Nanobody mutations at a mostly helical site on ClpS

The target is the ATP-dependent Clp protease adaptor ClpS from an Armatimonadota bacterium. The site poses a problem of mixed chemistry: tryptophan, methionine and leucine side chains lie beside glutamines and acidic residues, so a binder must cover nonpolar surface without depriving polar groups of hydrogen-bond partners. All structures and binding outcomes here are computational predictions, and none comes from an assay.

Target sequence: MSVAEMRTGTATDERQDTGTDAGLTLPRKVVLHNCSCHTFQQVIVALVKSLNMSTDQAEQLAWMVHLTGAAVVYEGDVERCELIASQIEAWAGPGSTGLPLKVTVEE

Starting nanobody (VHH): QVQLQESGGGLVQAGGSLRLSCAASGSVSSLKNLGWYRQAPGKQREFVAISHGEKTKYAGSVKGRFTISRDNAKNTVYLQMNSLEPEDTAVYYCNVLQNLILYWGQGTQVTVSA

Computed backbone of the complex, before any changes:
């Protein structure tokens, strides 16, 4: 696996308390990125613990990340996404290089 | 909801071939993220093949012998299994990941006799 690109800088939109019908806040996505720094098992544990998903689902997602470079693992509001991304990094721990698992919150 | 039904399993002699089918029905939006797994008696379920879009990955033990494919018009996933060995004996399961929900079939038995 290679880390093709890391999309950082999760845009944290300021919450709008307007009554506009246009809707300025989009759901956010937690995106897990491929890296050579963590084992398959570390990734599976991180997904299971952070998202309470089954090990089967976590394994399928890990393979998707390996195969295509990235996969969406959660979609929801920005605060929830930021919490989940932080939990995934915490459960995965440092990788072989000492760097955290690459997890971003994207639009 | 997506429902998956495998077929095509059976008894075959070593060196033979089988083609497994997995028919998807229900609220199928696309067959983009799909896989095959197998479980032999007394063993944990193991990865066999996965497809995401046009990309595929195979377990090392089956690479070169098995081919995953699909027919989107029929909402059907296939696993072509060639050069079968007794160690390939297992219940084979297909799965589909759609909208972050993993759906499994009921499995089909493949038995490879020496």
């Amino acid at each position: 696996m290679s880390v093709a690109e890391m999309r950082t800088g999760t845009a944290t939109d300021e919450r709008q308390d307007t009554g506009t019908d246009a809707g300025l806040t989009l759901p956010r996505k937690v995106v897990l990125h491929n890296c050579s720094c963590h084992t398959f098992q570390q990734v599976i544990v991180a997904l299971v613990k952070s998202l309470n998903m089954s090990t089967d689902q976590a394994e399928q997602l890990a393979w998707m990340v390996h195969l295509t470079g990235a996969a969406v693992v959660y979609e929801g509001d920005v605060e929830r996404c930021e919490l989940i991304a932080s939990q995934i990094e915490a459960w995965a721990g440092p990788g072989s290089t000492g760097l955290p698992l690459k997890v971003t919150v994207e639009e | 909801q997506v429902q998956l039904q495998e077929s095509g399993g059976g008894l075959v002699q070593a060196g033979g071939s089988l083609r497994l089918s997995c028919a998807a029905s229900g609220s199928v939006s696309s067959l983009k993220n799909l896989g095959w797994y197998r479980q032999a008696p007394g063993k944990q379920r193991e990865f066999v093949a996965i497809s995401h879009g046009e990309k595929t990955k195979y377990a090392g033990s089956v690479k070169g012998r098995f081919t995953i494919s699909r027919d989107n018009a029929k909402n059907t996933v296939y696993l072509q299994m060639n050069s079968l060995e007794p160690e390939d004996t297992a219940v084979y399961y297909c799965n589909v990941l759609q909208n972050l929900i993993l759906y499994w079939g009921q499995g089909t038995q493949v038995t490879v006799s020496a």

Numbering runs sequentially along each chain and follows no antibody scheme. All mutations are in the binder. Each candidate is made from, and compared with, the current lead, which is initially the starting nanobody.

1. Leucine 97 to phenylalanine on the binder: predicted binding is down against the current lead. Leu97, in CDR3, lies against target Gln60, Leu61 and Met64. The candidate has no reliable pose, so its contacts are unknown, but a rigid aromatic ring may fit poorly in that space. Leucine stays.

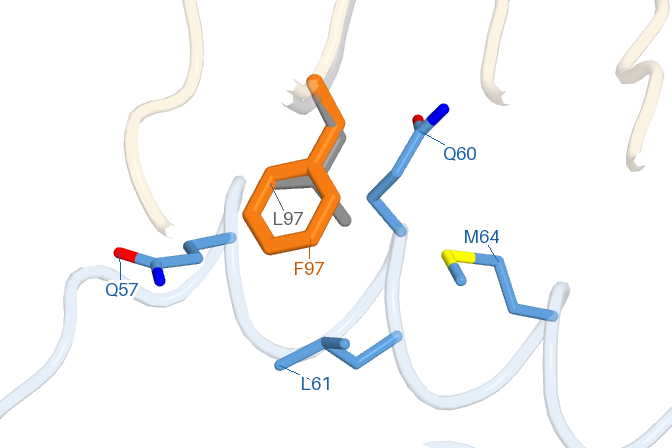
Leucine 97 to phenylalanine, overlaid on the earlier pose near target Gln57, Gln60, Leu61 and Met64, with the old side chain gray, the new one orange and target residues blue. In every panel, a dashed line is a polar contact in that particular model; only those that persist from model to model count as bonds in the text.

2. On this prediction, leucine 34 to alanine, lysine 55 to isoleucine and lysine 57 to tyrosine together would weaken binding. In CDR2, Lys55 rests on target Leu67 and Lys57 on target Trp63 and His66, while CDR1 Leu34 only grazes target Gln60. No dependable pose emerges, the loss cannot be assigned to one mutation, and none is kept.

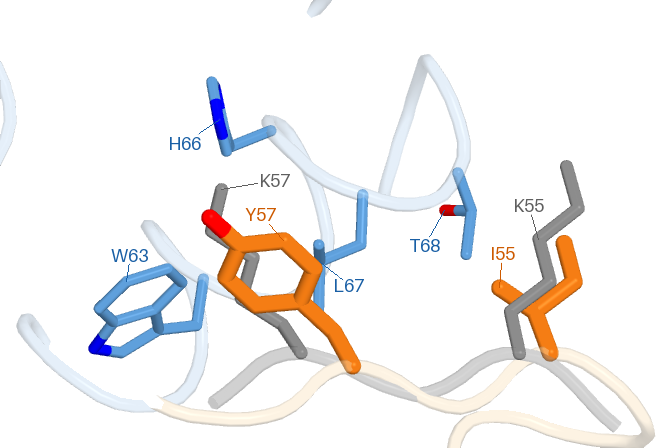
Lysine 57 to tyrosine and lysine 55 to isoleucine, with target Trp63, His66, Leu67 and Thr68.

3. Engineered into the current lead, asparagine 33 to phenylalanine, histidine 52 to phenylalanine, threonine 56 to glutamate and leucine 100 to serine loosen predicted binding. Binder Asn33 and His52 contact target Met64 and Thr68, respectively, and binder Thr56 skims target Leu67. CDR3 Leu100 covers target Val73 and Tyr74, which a small polar serine would probably do poorly. The pose is uncertain and the cause unresolved; the lead stands.

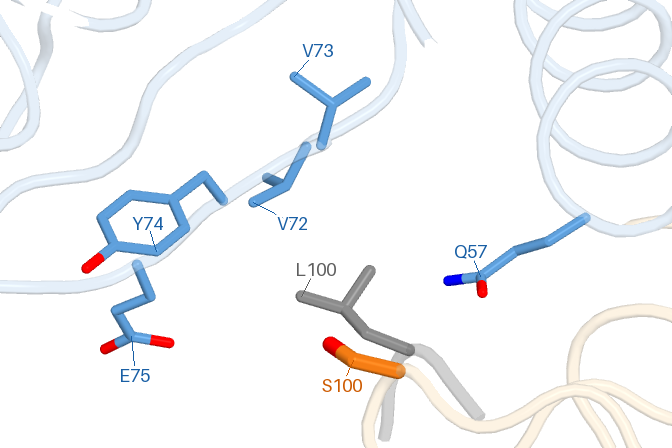
Leucine 100 to serine, overlaid on the earlier pose near target Gln57, Val73 and Tyr74.

4. Isoleucine 50 to leucine, histidine 52 to arginine and leucine 102 to phenylalanine on the binder: predicted binding is sharply down. CDR2 Ile50 meets target Gln60 and Trp63, and CDR3 Leu102 meets target Asp56, Gln57 and Gln60. Larger residues at binder positions 52 and 102 could crowd the helix, although no trustworthy pose is available to show it. The set is dropped.

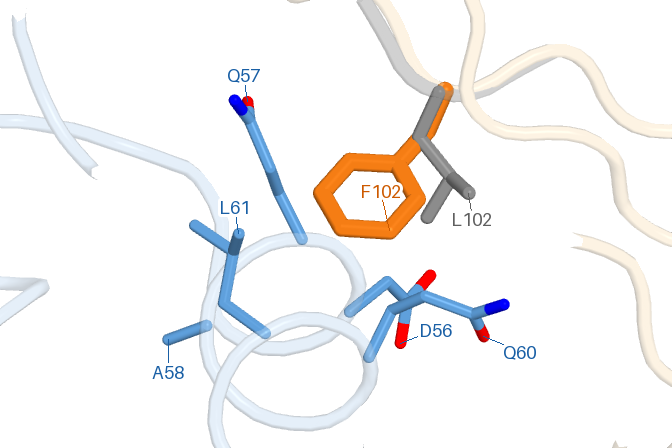
Leucine 102 to phenylalanine, overlaid on the earlier pose near target Asp56, Gln57 and Gln60.

5. On this prediction, asparagine 33 to tyrosine, isoleucine 50 to tyrosine, asparagine 95 to histidine and leucine 102 to tyrosine would make binding much weaker. CDR3 Asn95 hydrogen-bonds to target Gln60, which binder Ile50 and Leu102 also touch. The candidate cannot be placed with confidence and is set aside. Several rings introduced around one glutamine plausibly demand more room than exists.

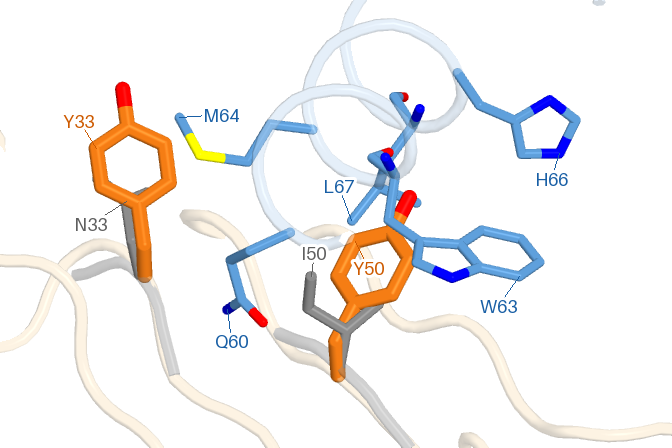
Asparagine 33 to tyrosine and isoleucine 50 to tyrosine, overlaid on the earlier pose near target Gln60, Trp63, Met64 and Leu67.

6. Engineered into the current lead, the lysine 55 to glutamate mutation greatly loosens predicted binding. Binder Lys55 lies along target Leu67, whereas the glutamate variant yields no reliable pose. Glutamate has less hydrocarbon to offer, and its negative charge may be unwelcome near the carbonyl oxygens at the helix end. Lysine is retained.

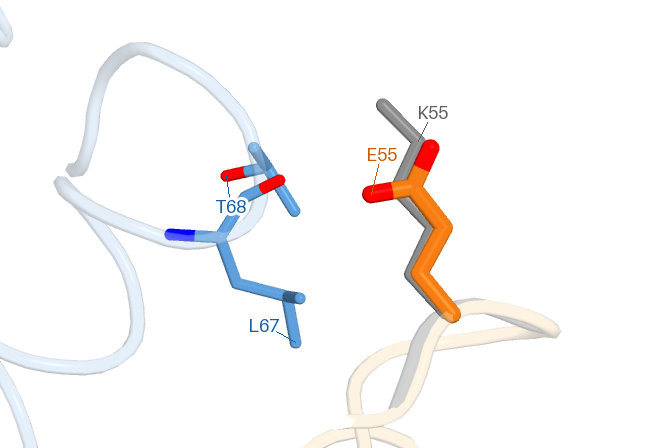
Lysine 55 to glutamate, overlaid on the earlier pose near target Leu67 and Thr68.

7. Isoleucine 50 to valine on the binder: predicted binding is up. Binder Ile50 contacts target Gln60 and Trp63; valine keeps Trp63, leaves Gln60 and reaches Leu67. Removing one carbon seems to let the branched side chain settle on the nonpolar part of the helix. This candidate becomes the current lead.

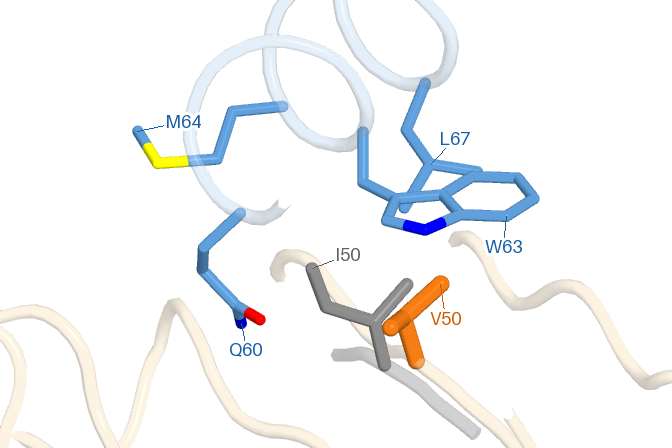
Isoleucine 50 to valine, with target Gln60, Trp63, Met64 and Leu67.

8. On this prediction, histidine 52 to threonine would make binding stronger. Binder His52 contacts only target Thr68, while threonine also nestles against Met64 and Leu67. Elsewhere, the backbone of binder Asn33 gains a hydrogen bond to target Gln60. A compact residue apparently allows a closer approach than the ring does. Thr52 is carried forward.

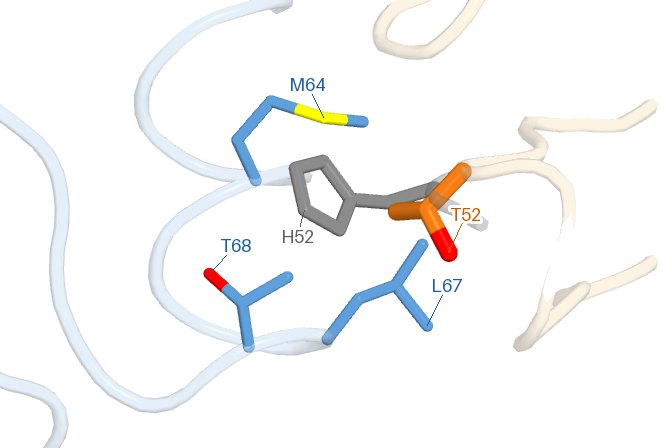
Histidine 52 to threonine, with target Met64, Leu67 and Thr68.

9. Engineered into the current lead, the lysine 32 to arginine mutation severely loosens predicted binding. CDR1 Lys32 only brushes target Met64, and arginine makes no persistent contact with the target. The charge is unchanged, and the contacts do not explain so large a loss. Lysine stays.

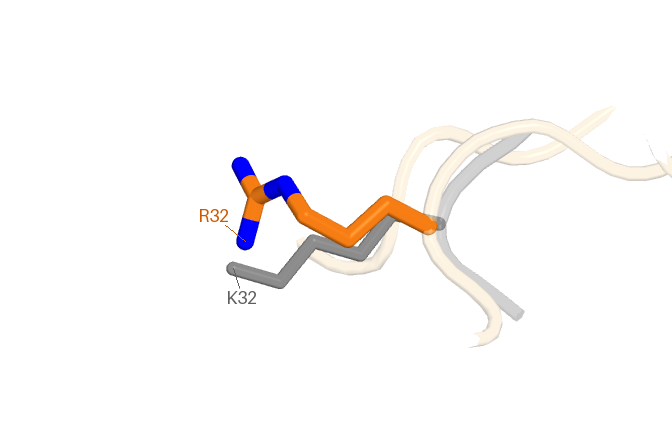
Lysine 32 to arginine, with no target residue near enough to be drawn.

10. Lysine 57 to isoleucine on the binder: predicted binding is down. Binder Lys57 rests on target Trp63, and isoleucine keeps that contact and adds Leu67. The extra packing does not account for the result; this position may prefer a flexible side chain with a water-compatible tip. The lead is unchanged.

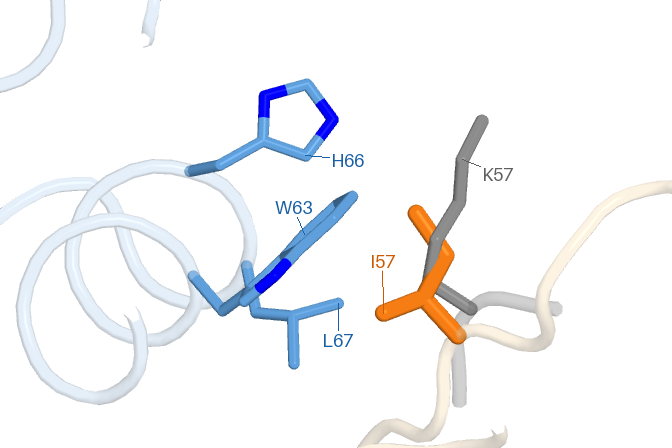
Lysine 57 to isoleucine, with target Trp63, His66 and Leu67.

11. On this prediction, asparagine 95 to isoleucine would make binding weaker. The hydrogen bond from binder Asn95 to target Gln60 disappears, and isoleucine instead touches target Trp63 in a different pose. A hydrocarbon side chain cannot pair with the glutamine amide, which suggests that the original bond helps orient the nanobody. Asparagine is retained.

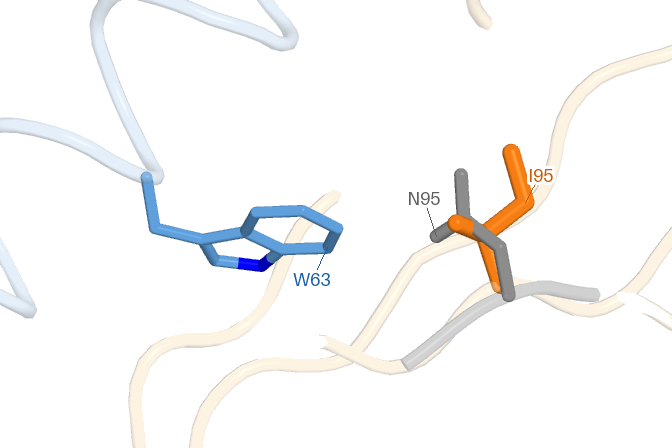
Asparagine 95 to isoleucine beside target Trp63, with the earlier binder overlaid on the new pose.

12. Engineered into the current lead, asparagine 33 to glutamate, glycine 35 to histidine and leucine 100 to valine greatly loosen predicted binding. Binder Asn33 hydrogen-bonds to target Gln60 through backbone and side chain, and binder Gly35 lies just within reach of that glutamine. Binder Leu100 contacts target Val73 and bonds through its backbone to target Gln57. Disturbed bonding or shortened reach could each contribute, but no credible pose results. None of the mutations is kept.

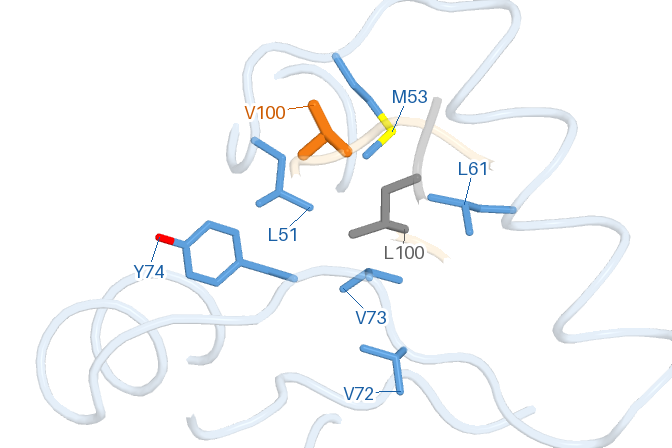
Leucine 100 to valine, with target Leu61, Val72, Val73 and Tyr74.

13. Leucine 34 to valine, glycine 35 to isoleucine and lysine 57 to glutamate on the binder: predicted binding is up. In CDR1, Ile35 packs against target Gln60 and Trp63, apparently filling space that glycine leaves empty, while Val34 makes no lasting contact. Binder Glu57 rests on target Trp63 as lysine does. Framework Tyr37 moves its hydrogen bond from target Gln60 to Glu59; binder Asn95 gains a backbone bond to target Gln60, and binder Leu102 loses touch with it. The credit cannot be divided here, and all three mutations enter the lead.

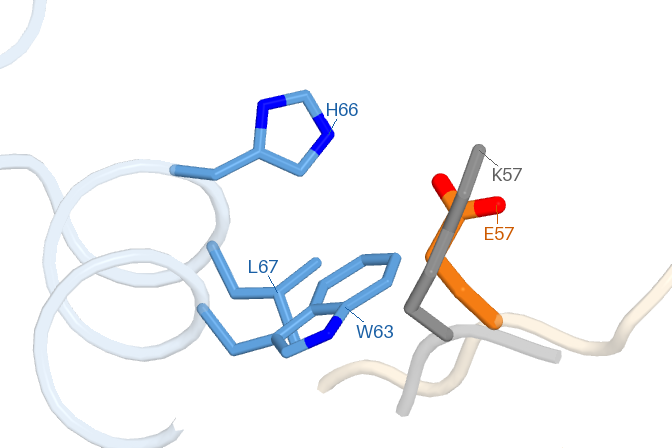
Lysine 57 to glutamate, with target Trp63, His66 and Leu67.

14. On this prediction, isoleucine 35 to glutamine would make binding much weaker. Binder Gln35 still touches target Gln60 but no longer reaches Trp63. The backbone bond from binder Asn95 to target Gln60 is lost, as is the contact of binder Leu100 with target Leu61. Nonpolar packing at position 35 thus appears to support neighbouring interactions, and isoleucine stays.

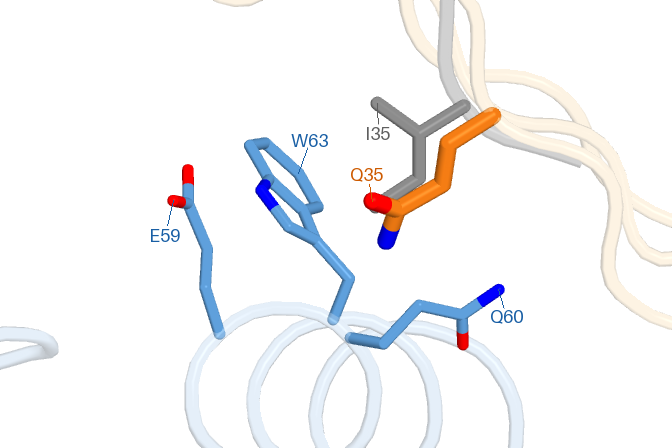
Isoleucine 35 to glutamine, with target Glu59, Gln60 and Trp63.

15. Engineered into the current lead, lysine 55 to leucine, asparagine 95 to valine, leucine 97 to isoleucine and leucine 102 to proline sharply loosen predicted binding. Binder Lys55 now hydrogen-bonds to the backbone of target Leu67, and binder Asn95 to target Gln60; neither replacement side chain can do so. Changes at binder Leu97 and Leu102 may also upset CDR3 packing along target Asp56, Gln57, Gln60 and Leu61. No reliable pose separates these explanations, and the lead stands.

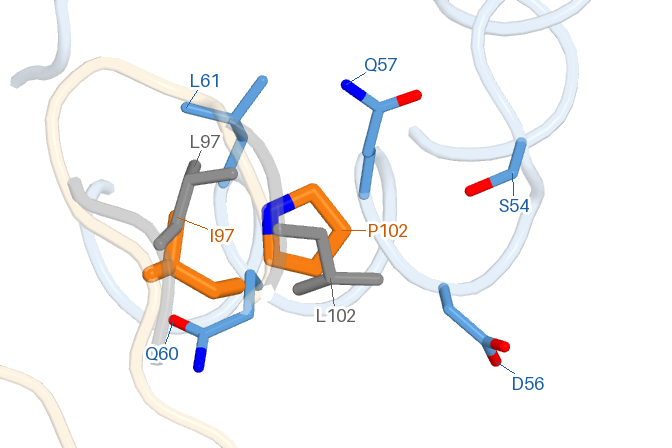
Leucine 97 to isoleucine and leucine 102 to proline, overlaid on the earlier pose near target Asp56, Gln57, Gln60 and Leu61.

16. Threonine 52 to alanine on the binder: predicted binding is about flat. Alanine keeps the contact with target Leu67 but gives up Thr68, and binder Asn33 loses its backbone bond to target Gln60. This tolerance suggests that threonine's advantage over histidine comes more from its small size than from its hydroxyl. The lead keeps Thr52.

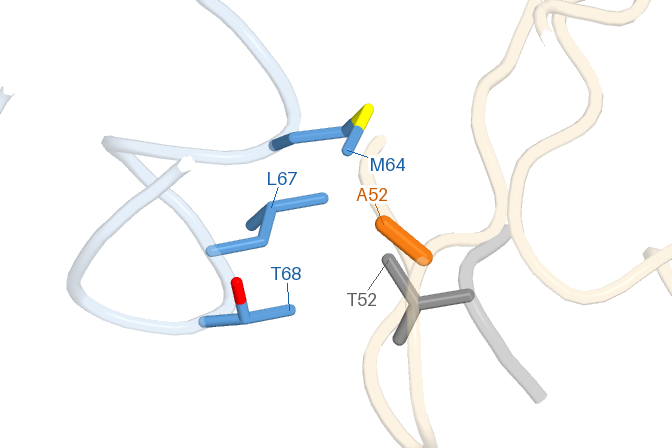
Threonine 52 to alanine, with target Met64, Leu67 and Thr68.

17. On this prediction, asparagine 33 to serine, threonine 52 to valine, valine 96 to asparagine and leucine 102 to isoleucine would make binding stronger. Binder Ser33 preserves the hydrogen bonds to target Gln60 and the contact with Met64. Binder Val52 adds target Met64 to Leu67 and Thr68, plausibly because a methyl suits this patch better than a hydroxyl. Binder Asn96 and Ile102 keep their predecessors' contacts, while binder Ile35 gains target Glu59 and binder Leu97 gains target Gln57 and Met64. No single mutation can claim the improvement, and the whole set joins the lead.

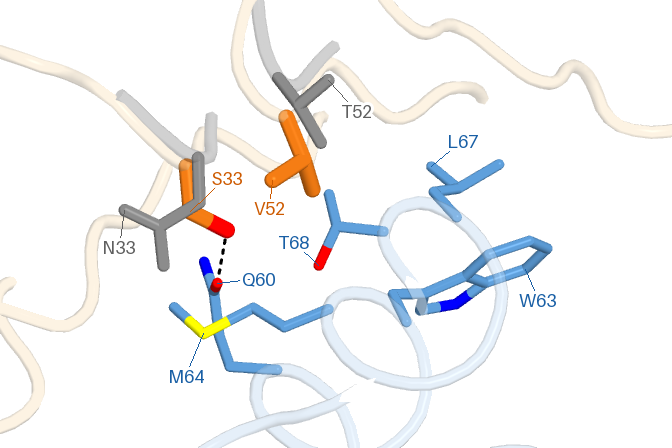
Threonine 52 to valine and asparagine 33 to serine, with target Gln60, Trp63, Met64, Leu67 and Thr68.

18. Engineered into the current lead, the isoleucine 35 to arginine mutation greatly loosens predicted binding. Binder Ile35 sits against target Glu59, Gln60 and Trp63, whereas the arginine variant has no dependable pose. Despite the nearby acid, a long, charged side chain probably fits this space badly. Isoleucine is retained.

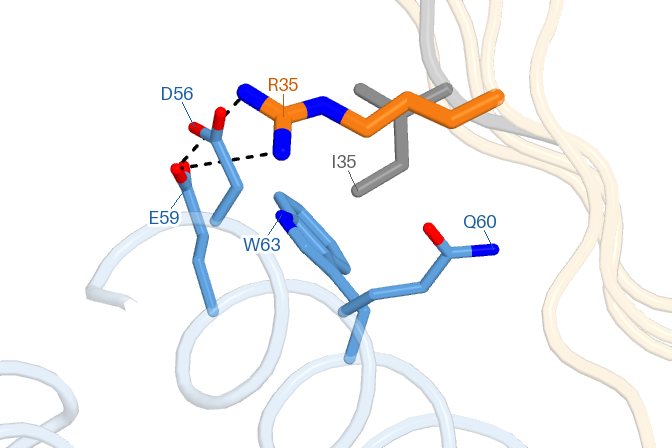
Isoleucine 35 to arginine, with target Asp56, Glu59, Gln60 and Trp63.

19. Isoleucine 35 to glycine, asparagine 96 to valine and isoleucine 102 to leucine on the binder: predicted binding is down. Each restores a starting residue. Binder Gly35 only grazes target Gln60, Val96 has no stable contact, and Leu102 regains that glutamine. Binder Asn95 loses its hydrogen bonds to target Gln60, and binder Val50 loses target Leu67. The emptied space at position 35 is a likely contributor, though it is not tested alone. The lead is unchanged.

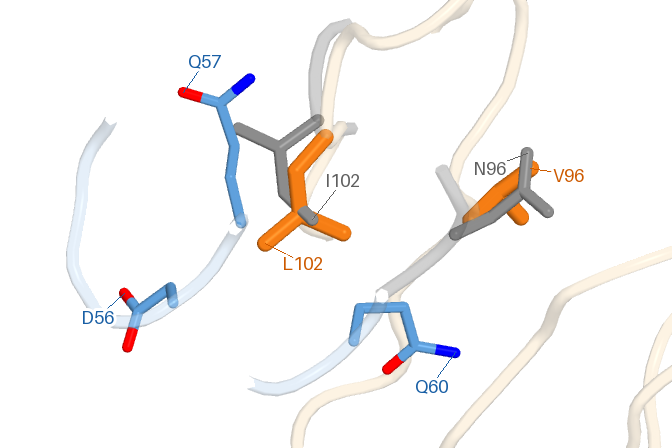
Isoleucine 102 to leucine and asparagine 96 to valine, with target Asp56, Gln57 and Gln60.

The best design overall is candidate 17, which has a confidently modelled interface and is predicted to bind far better than the starting nanobody. It carries Ser33, Val34, Ile35, Val50, Val52, Glu57, Asn96 and Ile102.

Final sequence: QVQLQESGGGLVQAGGSLRLSCAASGSVSSLKSVIWYRQAPGKQREFVAVSVGEKTEYAGSVKGRFTISRDNAKNTVYLQMNSLEPEDTAVYYCNNLQNLIIYWGQGTQVTVSA

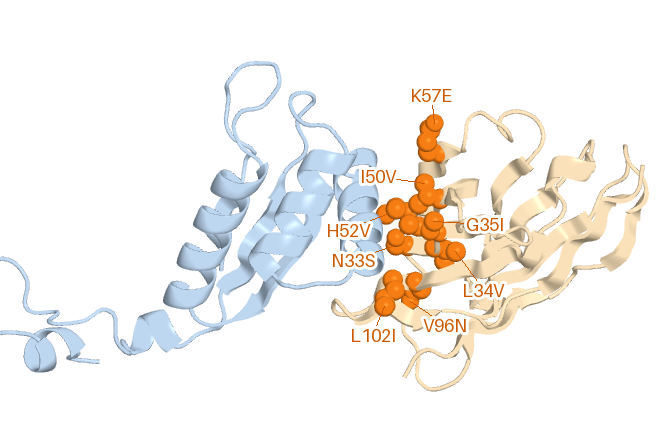
The final complex, with the target pale blue, the binder pale orange and side chains that differ from the start as orange spheres.

The predictions favor small polar partners for target Gln60, supplied by binder Ser33 and Asn95, surrounded by compact aliphatic side chains. Binder Ile35 and Val50 join framework Phe47 against target Trp63, and a small residue at binder position 52 fits beside target Met64, Leu67 and Thr68. In CDR3, Leu97 and Leu100 cover target Leu61 and its neighbours, Leu100 bonds through its backbone to target Gln57, and Ile102 lies against target Asp56 and Gln57. Binder Lys55 provides a hydrogen bond to the backbone of target Leu67. The framework serves the acidic end of the site, with Arg45 forming a salt bridge to target Asp56, Trp104 hydrogen-bonding to the same residue and Tyr37 to target Glu59, although these binder positions are never varied.

Among single mutations on the binder, the predictions disfavor glutamine or arginine at 35, glutamate at 55, isoleucine at 57 or 95, phenylalanine at 97 and, for unclear reasons, arginine at 32. Every candidate that introduces an aromatic ring also fares worse, though mostly in combination with other changes. Overall, the predictions favor filling gaps with modest, branched side chains while keeping target Gln60 hydrogen-bonded.